# Shaping a nanobody against a DUF1496 protein

Our target is a DUF1496 domain-containing protein from Gammaproteobacteria: MKIANITFMLIGLSLSFNTYAKEYRGEIQSLGTGSLYGERCEFDSCAVIMVEDSHVGTCGPDSWDFVIRTDTESGKATLSQVLTAYTTGKEVVIGGTGKCDLMSTVESLKYIYFKFK

Our starting binder is a nanobody of 119 residues: QVQLVESGGGLVQAGGSLRLSCGASGTTSILDAWGWYRQASGKQRELVASININGRKKYADSVKGRFTISRDNAKNTVYLQMNSLKPEDTAVYYCKALEIYGAKDYFYWGQGTQVTVSS

Both chains are numbered sequentially, with no antibody scheme. The site is mostly loops. It centres on target G60 through W64, bordered by the acidic D53 and D65, a helix carrying E39 and R40, and a loop carrying T105.

All structures and outcomes here come from comparing computer predictions, and none is measured. Each trial mutates the best binder so far, which we call the incumbent.

## Trial 1

We begin with D32G, R56H, A103F and F107W. Binder R56, in CDR2, hydrogen-bonds to the backbone of target V51 and S63 and forms a salt bridge with target D65. Binder D32 grazes target S63, while A103 and F107, in CDR3, rest on target E39 and T105.

These substitutions sharply reduce predicted affinity, so we discard them. No reliable pose emerges, but histidine is probably too short and too weakly charged to replace arginine.

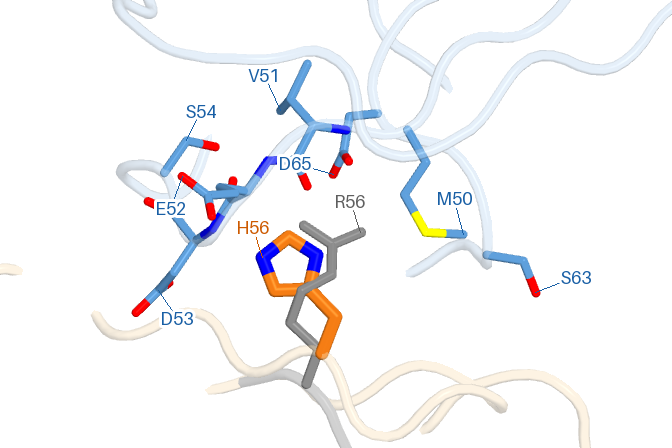
R56H near target V51, S63 and D65, with the old side chain gray, the new one orange and target residues blue. Each close-up shows one of several predicted models, with close polar atoms joined by dashes; a bond that most other predictions lack is treated as absent in the text.

## Trial 2

Next, R56G and A103V revisit the arginine at target D65 and the alanine on target E39.

With this pair, the modelled complex seems more loosely bound, and the incumbent stays. The binder's placement is uncertain, though glycine has no side chain to supply the arginine's bonds.

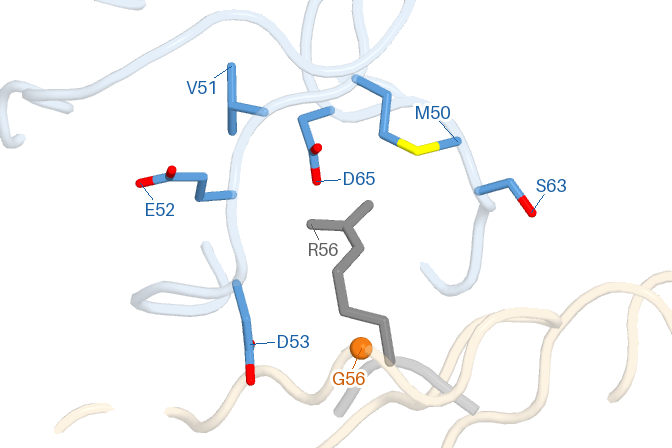
R56G beside target V51, S63 and D65.

## Trial 3

Now consider K96S and D105E in CDR3. Binder K96 hydrogen-bonds to the target's G60 backbone and lies against its P61. Binder D105 pairs with target R40.

The pair seems to diminish predicted affinity and is dropped. Without a dependable pose we can only infer: glutamate keeps the charge, so the missing lysine is my first suspect.

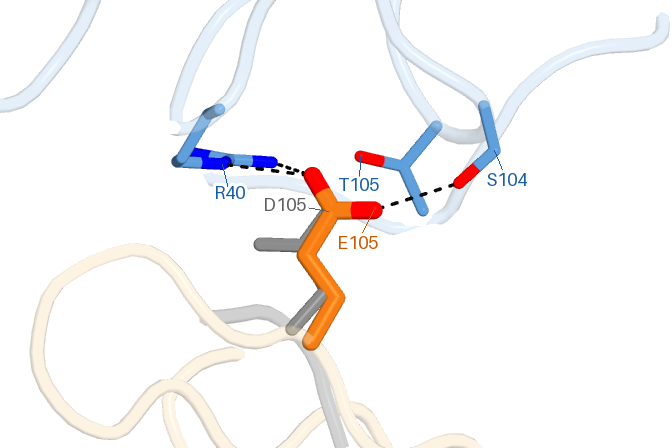
D105E with target R40, S104 and T105.

## Trial 4

Here R56G, at the arginine facing target D65, comes with L98F, at a leucine resting on target D62.

Under these mutations, computed affinity moves downward, and we keep neither. The geometry is unresolved. Every variant lacking R56 has fared worse, though always with other mutations alongside.

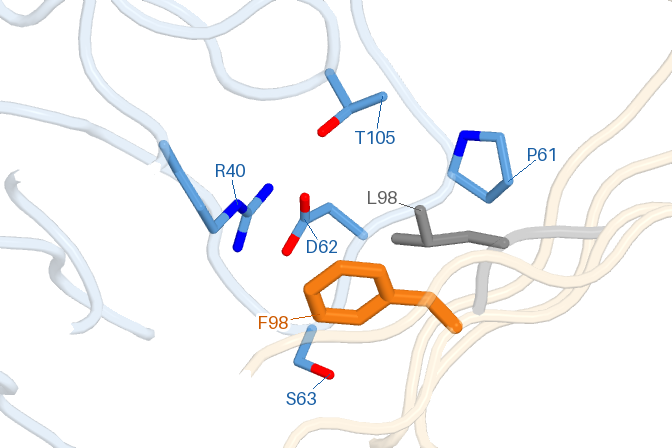
L98F among target R40, D62 and T105.

## Trial 5

Take G35L and I100M. Binder G35 just brushes target P61, and binder I100 leans on target R40.

The substitutions greatly reduce expected affinity and are set aside. We get no trustworthy pose, but leucine may simply not fit where glycine sat.

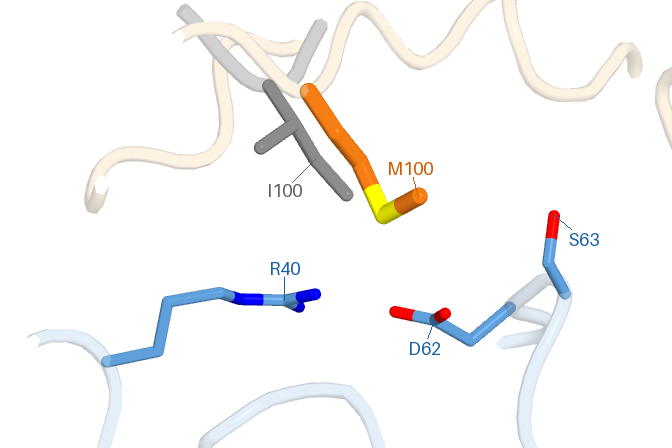
I100M near target R40, D62 and S63.

## Trial 6

This trial combines A33D, S50A, Y59A and I100Y. Binder A33 sits against target P61 and D62, and binder S50 shares that proline. Binder Y59 skims target V56, and binder I100 meets target R40.

With all four, the predicted complex seems more loosely bound, so the incumbent holds. The pose is unclear, although a new aspartate beside target D62 could be repelled.

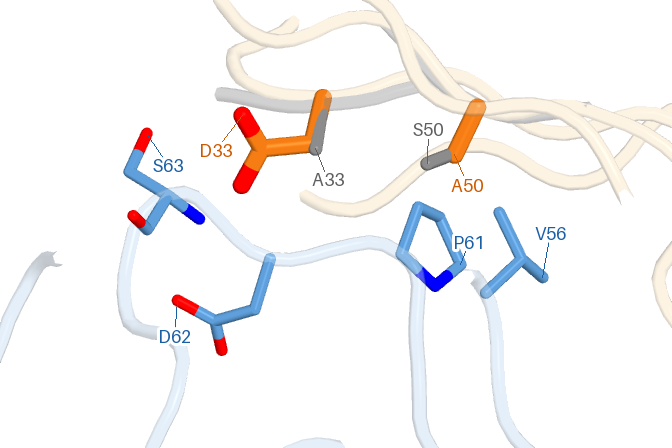
A33D and S50A, laid onto the incumbent's pose, near target V56, P61 and D62.

## Trial 7

A33G and K96W change two binder residues touching target P61, including the lysine that bonds to target G60.

Together they seem to diminish predicted affinity, and we leave them behind. No convincing arrangement appears. Plausibly glycine gives up a snug contact while tryptophan crowds the loop.

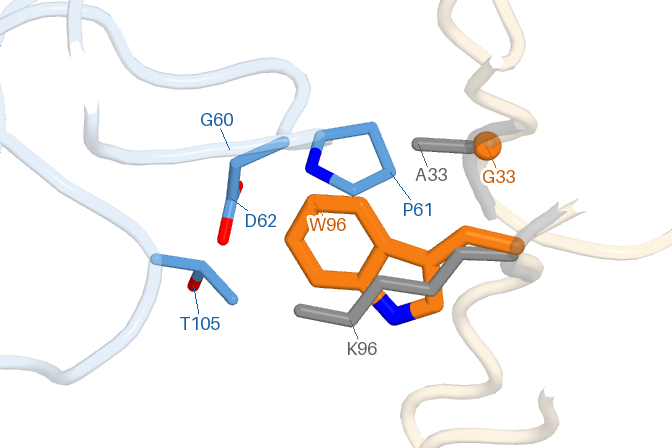
K96W and A33G, overlaid on the incumbent's pose, with target G60, P61 and D62.

## Trial 8

What about L31I and W34M in CDR1? Binder L31 has no consistent target contact, and W34 only grazes target P61.

Under this pair, predicted affinity moves upward, giving us a new incumbent. Contacts at both positions stay as they were. Elsewhere, binder R56 adds a salt bridge to target D53, binder Y37 settles against target G60, and binder K58 leaves target V56. The benefit may be indirect, through how the nanobody's loops sit.

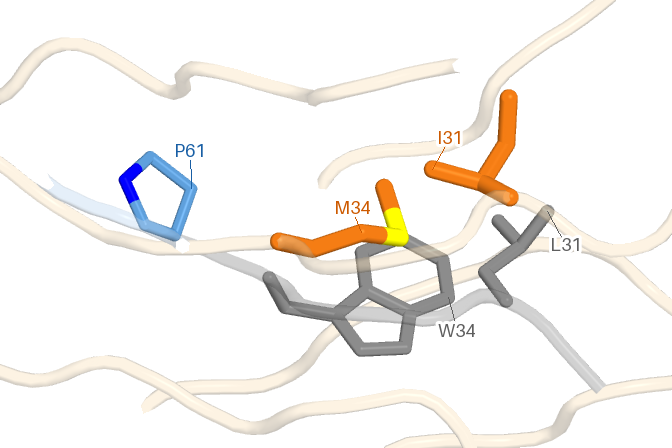
W34M and L31I with target P61.

## Trial 9

Now come N54L, K57R, A103G and F107L. Binder N54 has no regular partner, and K57 brushes target D53. Binder A103 and F107 currently lie on target E39 and S104.

These substitutions enhance predicted affinity, and all four carry forward. Binder L107 rests on target T105, and G103 skims the target helix. Binder L54 and R57 engage no more than their predecessors, while binder Y37 and L47 lose packing against target G60. Smaller side chains may seat CDR3 better, but no mutation is isolated.

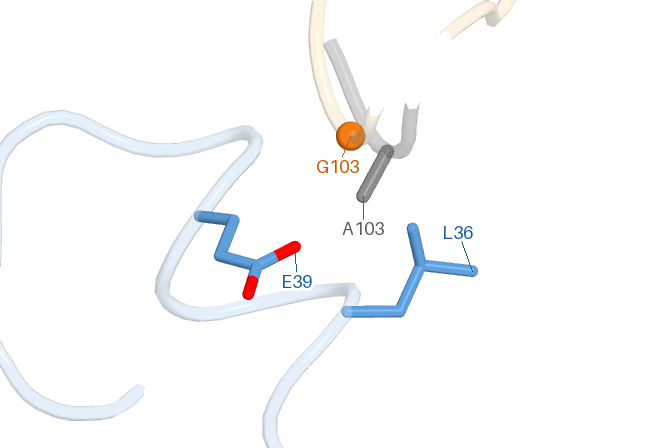
A103G beside target L36 and E39.

## Trial 10

We try K58Y, K96I, G103M and D105W. Binder K58 and D105 form salt bridges with target D65 and R40, binder K96 bonds to target G60, and binder G103 lightly meets the target helix.

With this set, the modelled complex seems far more loosely bound, and we reject it. It has no settled pose, perhaps because three charged anchors disappear together.

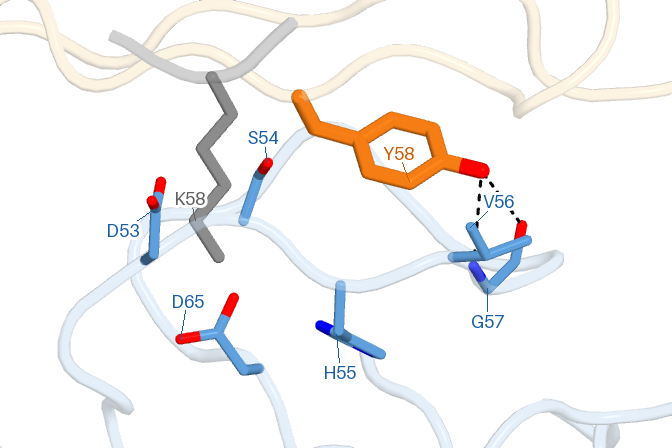
K58Y near target D53, H55 and D65.

## Trial 11

Next are R57V, L98I, I100W and G103D. Binder L98 contacts target D62 and T105, and binder I100 contacts target R40. Binder R57 and G103 graze the target's D53 and helix, respectively.

The combination seems to diminish computed affinity severely, so the incumbent stands. Binder W100 spreads across target Y37, R40 and W64, but binder I98 loses target D62, and binder V57 has no steady partner. Binder D103 presses on target E39, where like charges may cost more than the added packing returns.

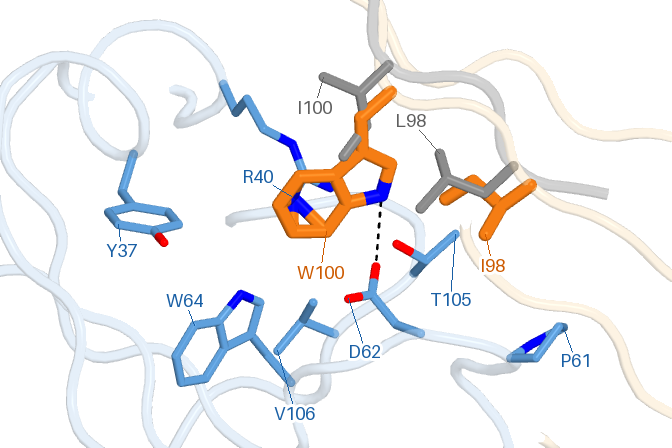
L98I and I100W among target Y37, R40, D62, W64 and T105.

## Trial 12

K58T and K96S replace the lysines that engage target D65 and the target's G60 backbone.

Under these two, expected affinity moves steeply downward, and neither is kept. Binder T58 touches target S54 and binder S96 still touches target P61, but both lysine bonds are gone, as is the bridge from binder R56 to target D53. Binder Y37 gains a hydrogen bond to the backbone of target C59, apparently too little compensation for the lost reach and charge.

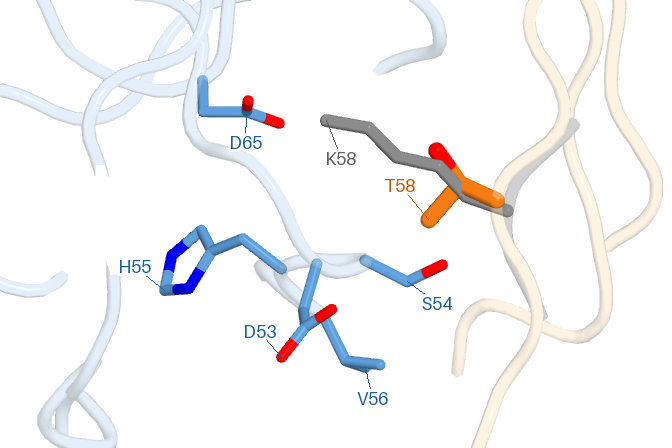
K58T with target D53, S54 and D65.

## Trial 13

Consider N52S and E99L. Binder N52 lies against target S63 and hydrogen-bonds to it, while binder E99 has no lasting contact.

The substitutions strongly enhance predicted affinity, and this becomes the incumbent. Binder S52 keeps both interactions, binder L54 now also reaches target S63, and binder L99 remains unengaged. The smaller serine may let CDR2 nestle closer, or shedding a negative charge may suit this acidic site. We cannot separate the two.

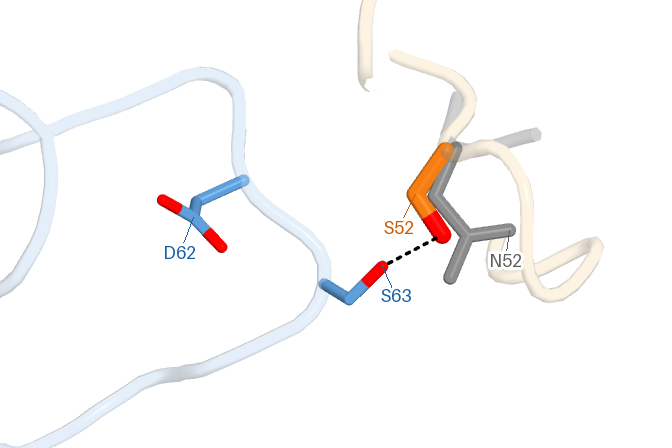
N52S beside target D62 and S63.

## Trial 14

K104Y and D105S change a lysine with no steady contact and the aspartate paired with target R40.

With these, the predicted complex seems much more loosely bound, so we pass. Binder Y104 finds no partner, and S105 hydrogen-bonds to target R40. A neutral hydrogen bond is probably a poor substitute for that salt bridge.

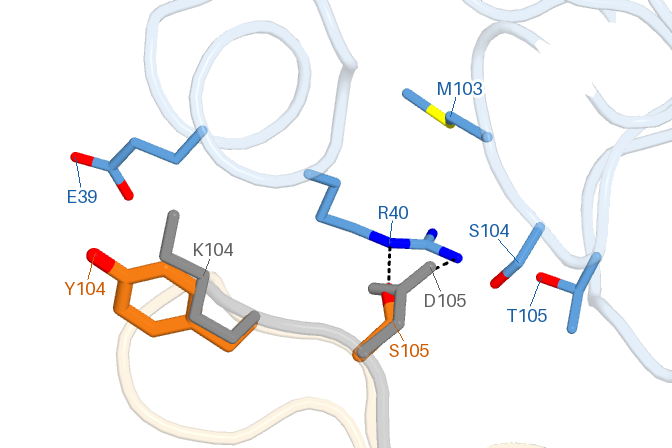
D105S and K104Y near target E39, R40 and T105.

## Trial 15

Here we have D32L, S52N, L98Y and D105G. Binder D32 brushes target S63, to which binder S52 bonds. Binder L98 covers target D62 and T105, and binder D105 pairs with target R40.

This set seems to diminish modelled affinity greatly and is dropped. The pose is too doubtful to read, though the missing aspartate at 105 is again a likely contributor.

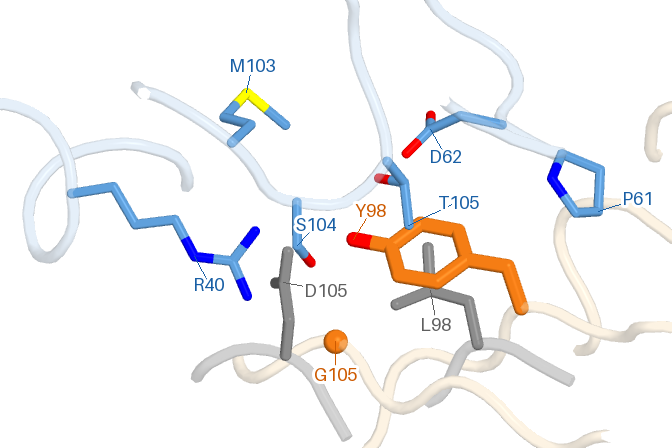
L98Y and D105G with target R40, D62 and T105.

## Trial 16

L54N and L107D alter the leucines lying on target S63 and T105.

Under this pair, predicted affinity moves far downward, and the incumbent remains. Binder N54 only grazes target M50 and S63. Binder D107 hydrogen-bonds to target S104, and binder G103 gains a backbone hydrogen bond with target R40. Those bonds presumably fail to repay the lost packing and the cost of stripping water from polar groups.

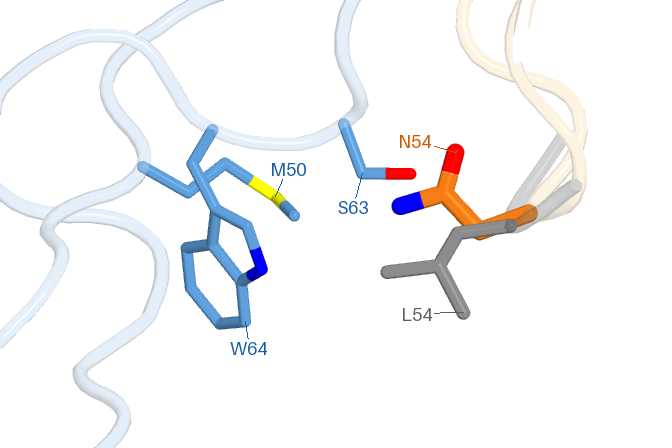
L54N near target M50, S63 and W64.

## What this target wants

Our best design carries L31I, W34M, N52S, N54L, K57R, E99L, A103G and F107L, and is predicted to bind far better than the start, with a confidently modelled interface: QVQLVESGGGLVQAGGSLRLSCGASGTTSIIDAMGWYRQASGKQRELVASISILGRRKYADSVKGRFTISRDNAKNTVYLQMNSLKPEDTAVYYCKALLIYGGKDYLYWGQGTQVTVSS

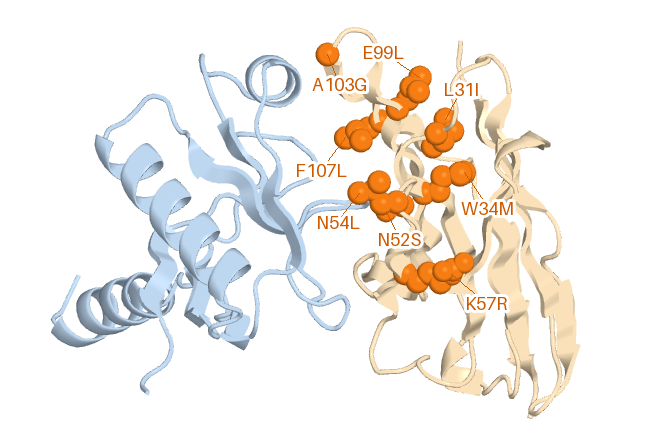
The final complex, target pale blue and binder pale orange, with side chains that differ from the start as orange spheres.

The predictions favor long, positive side chains at three binder positions: R56 for target D53, D65 and nearby backbone, K58 for target D65 and the H55 backbone, and K96 for the target's G60 backbone, which binder Y37 also bonds. Opposite target R40, they favor an aspartate at binder 105.

Around these anchors, they favor modest size. Binder A33 and G35 stay small beside target P61, and binder S52 hydrogen-bonds to target S63. Aliphatic side chains supply the packing: binder L54 on target S63, L98 on target D62 and T105, I100 on target R40, and L107 on target T105.

Because mutations always came in groups, each preference is an inference. Still, the predictions argue against removing the charged anchors, placing acids beside target E39 or D62, crowding the central loop with bulky residues, or making the packing leucines polar.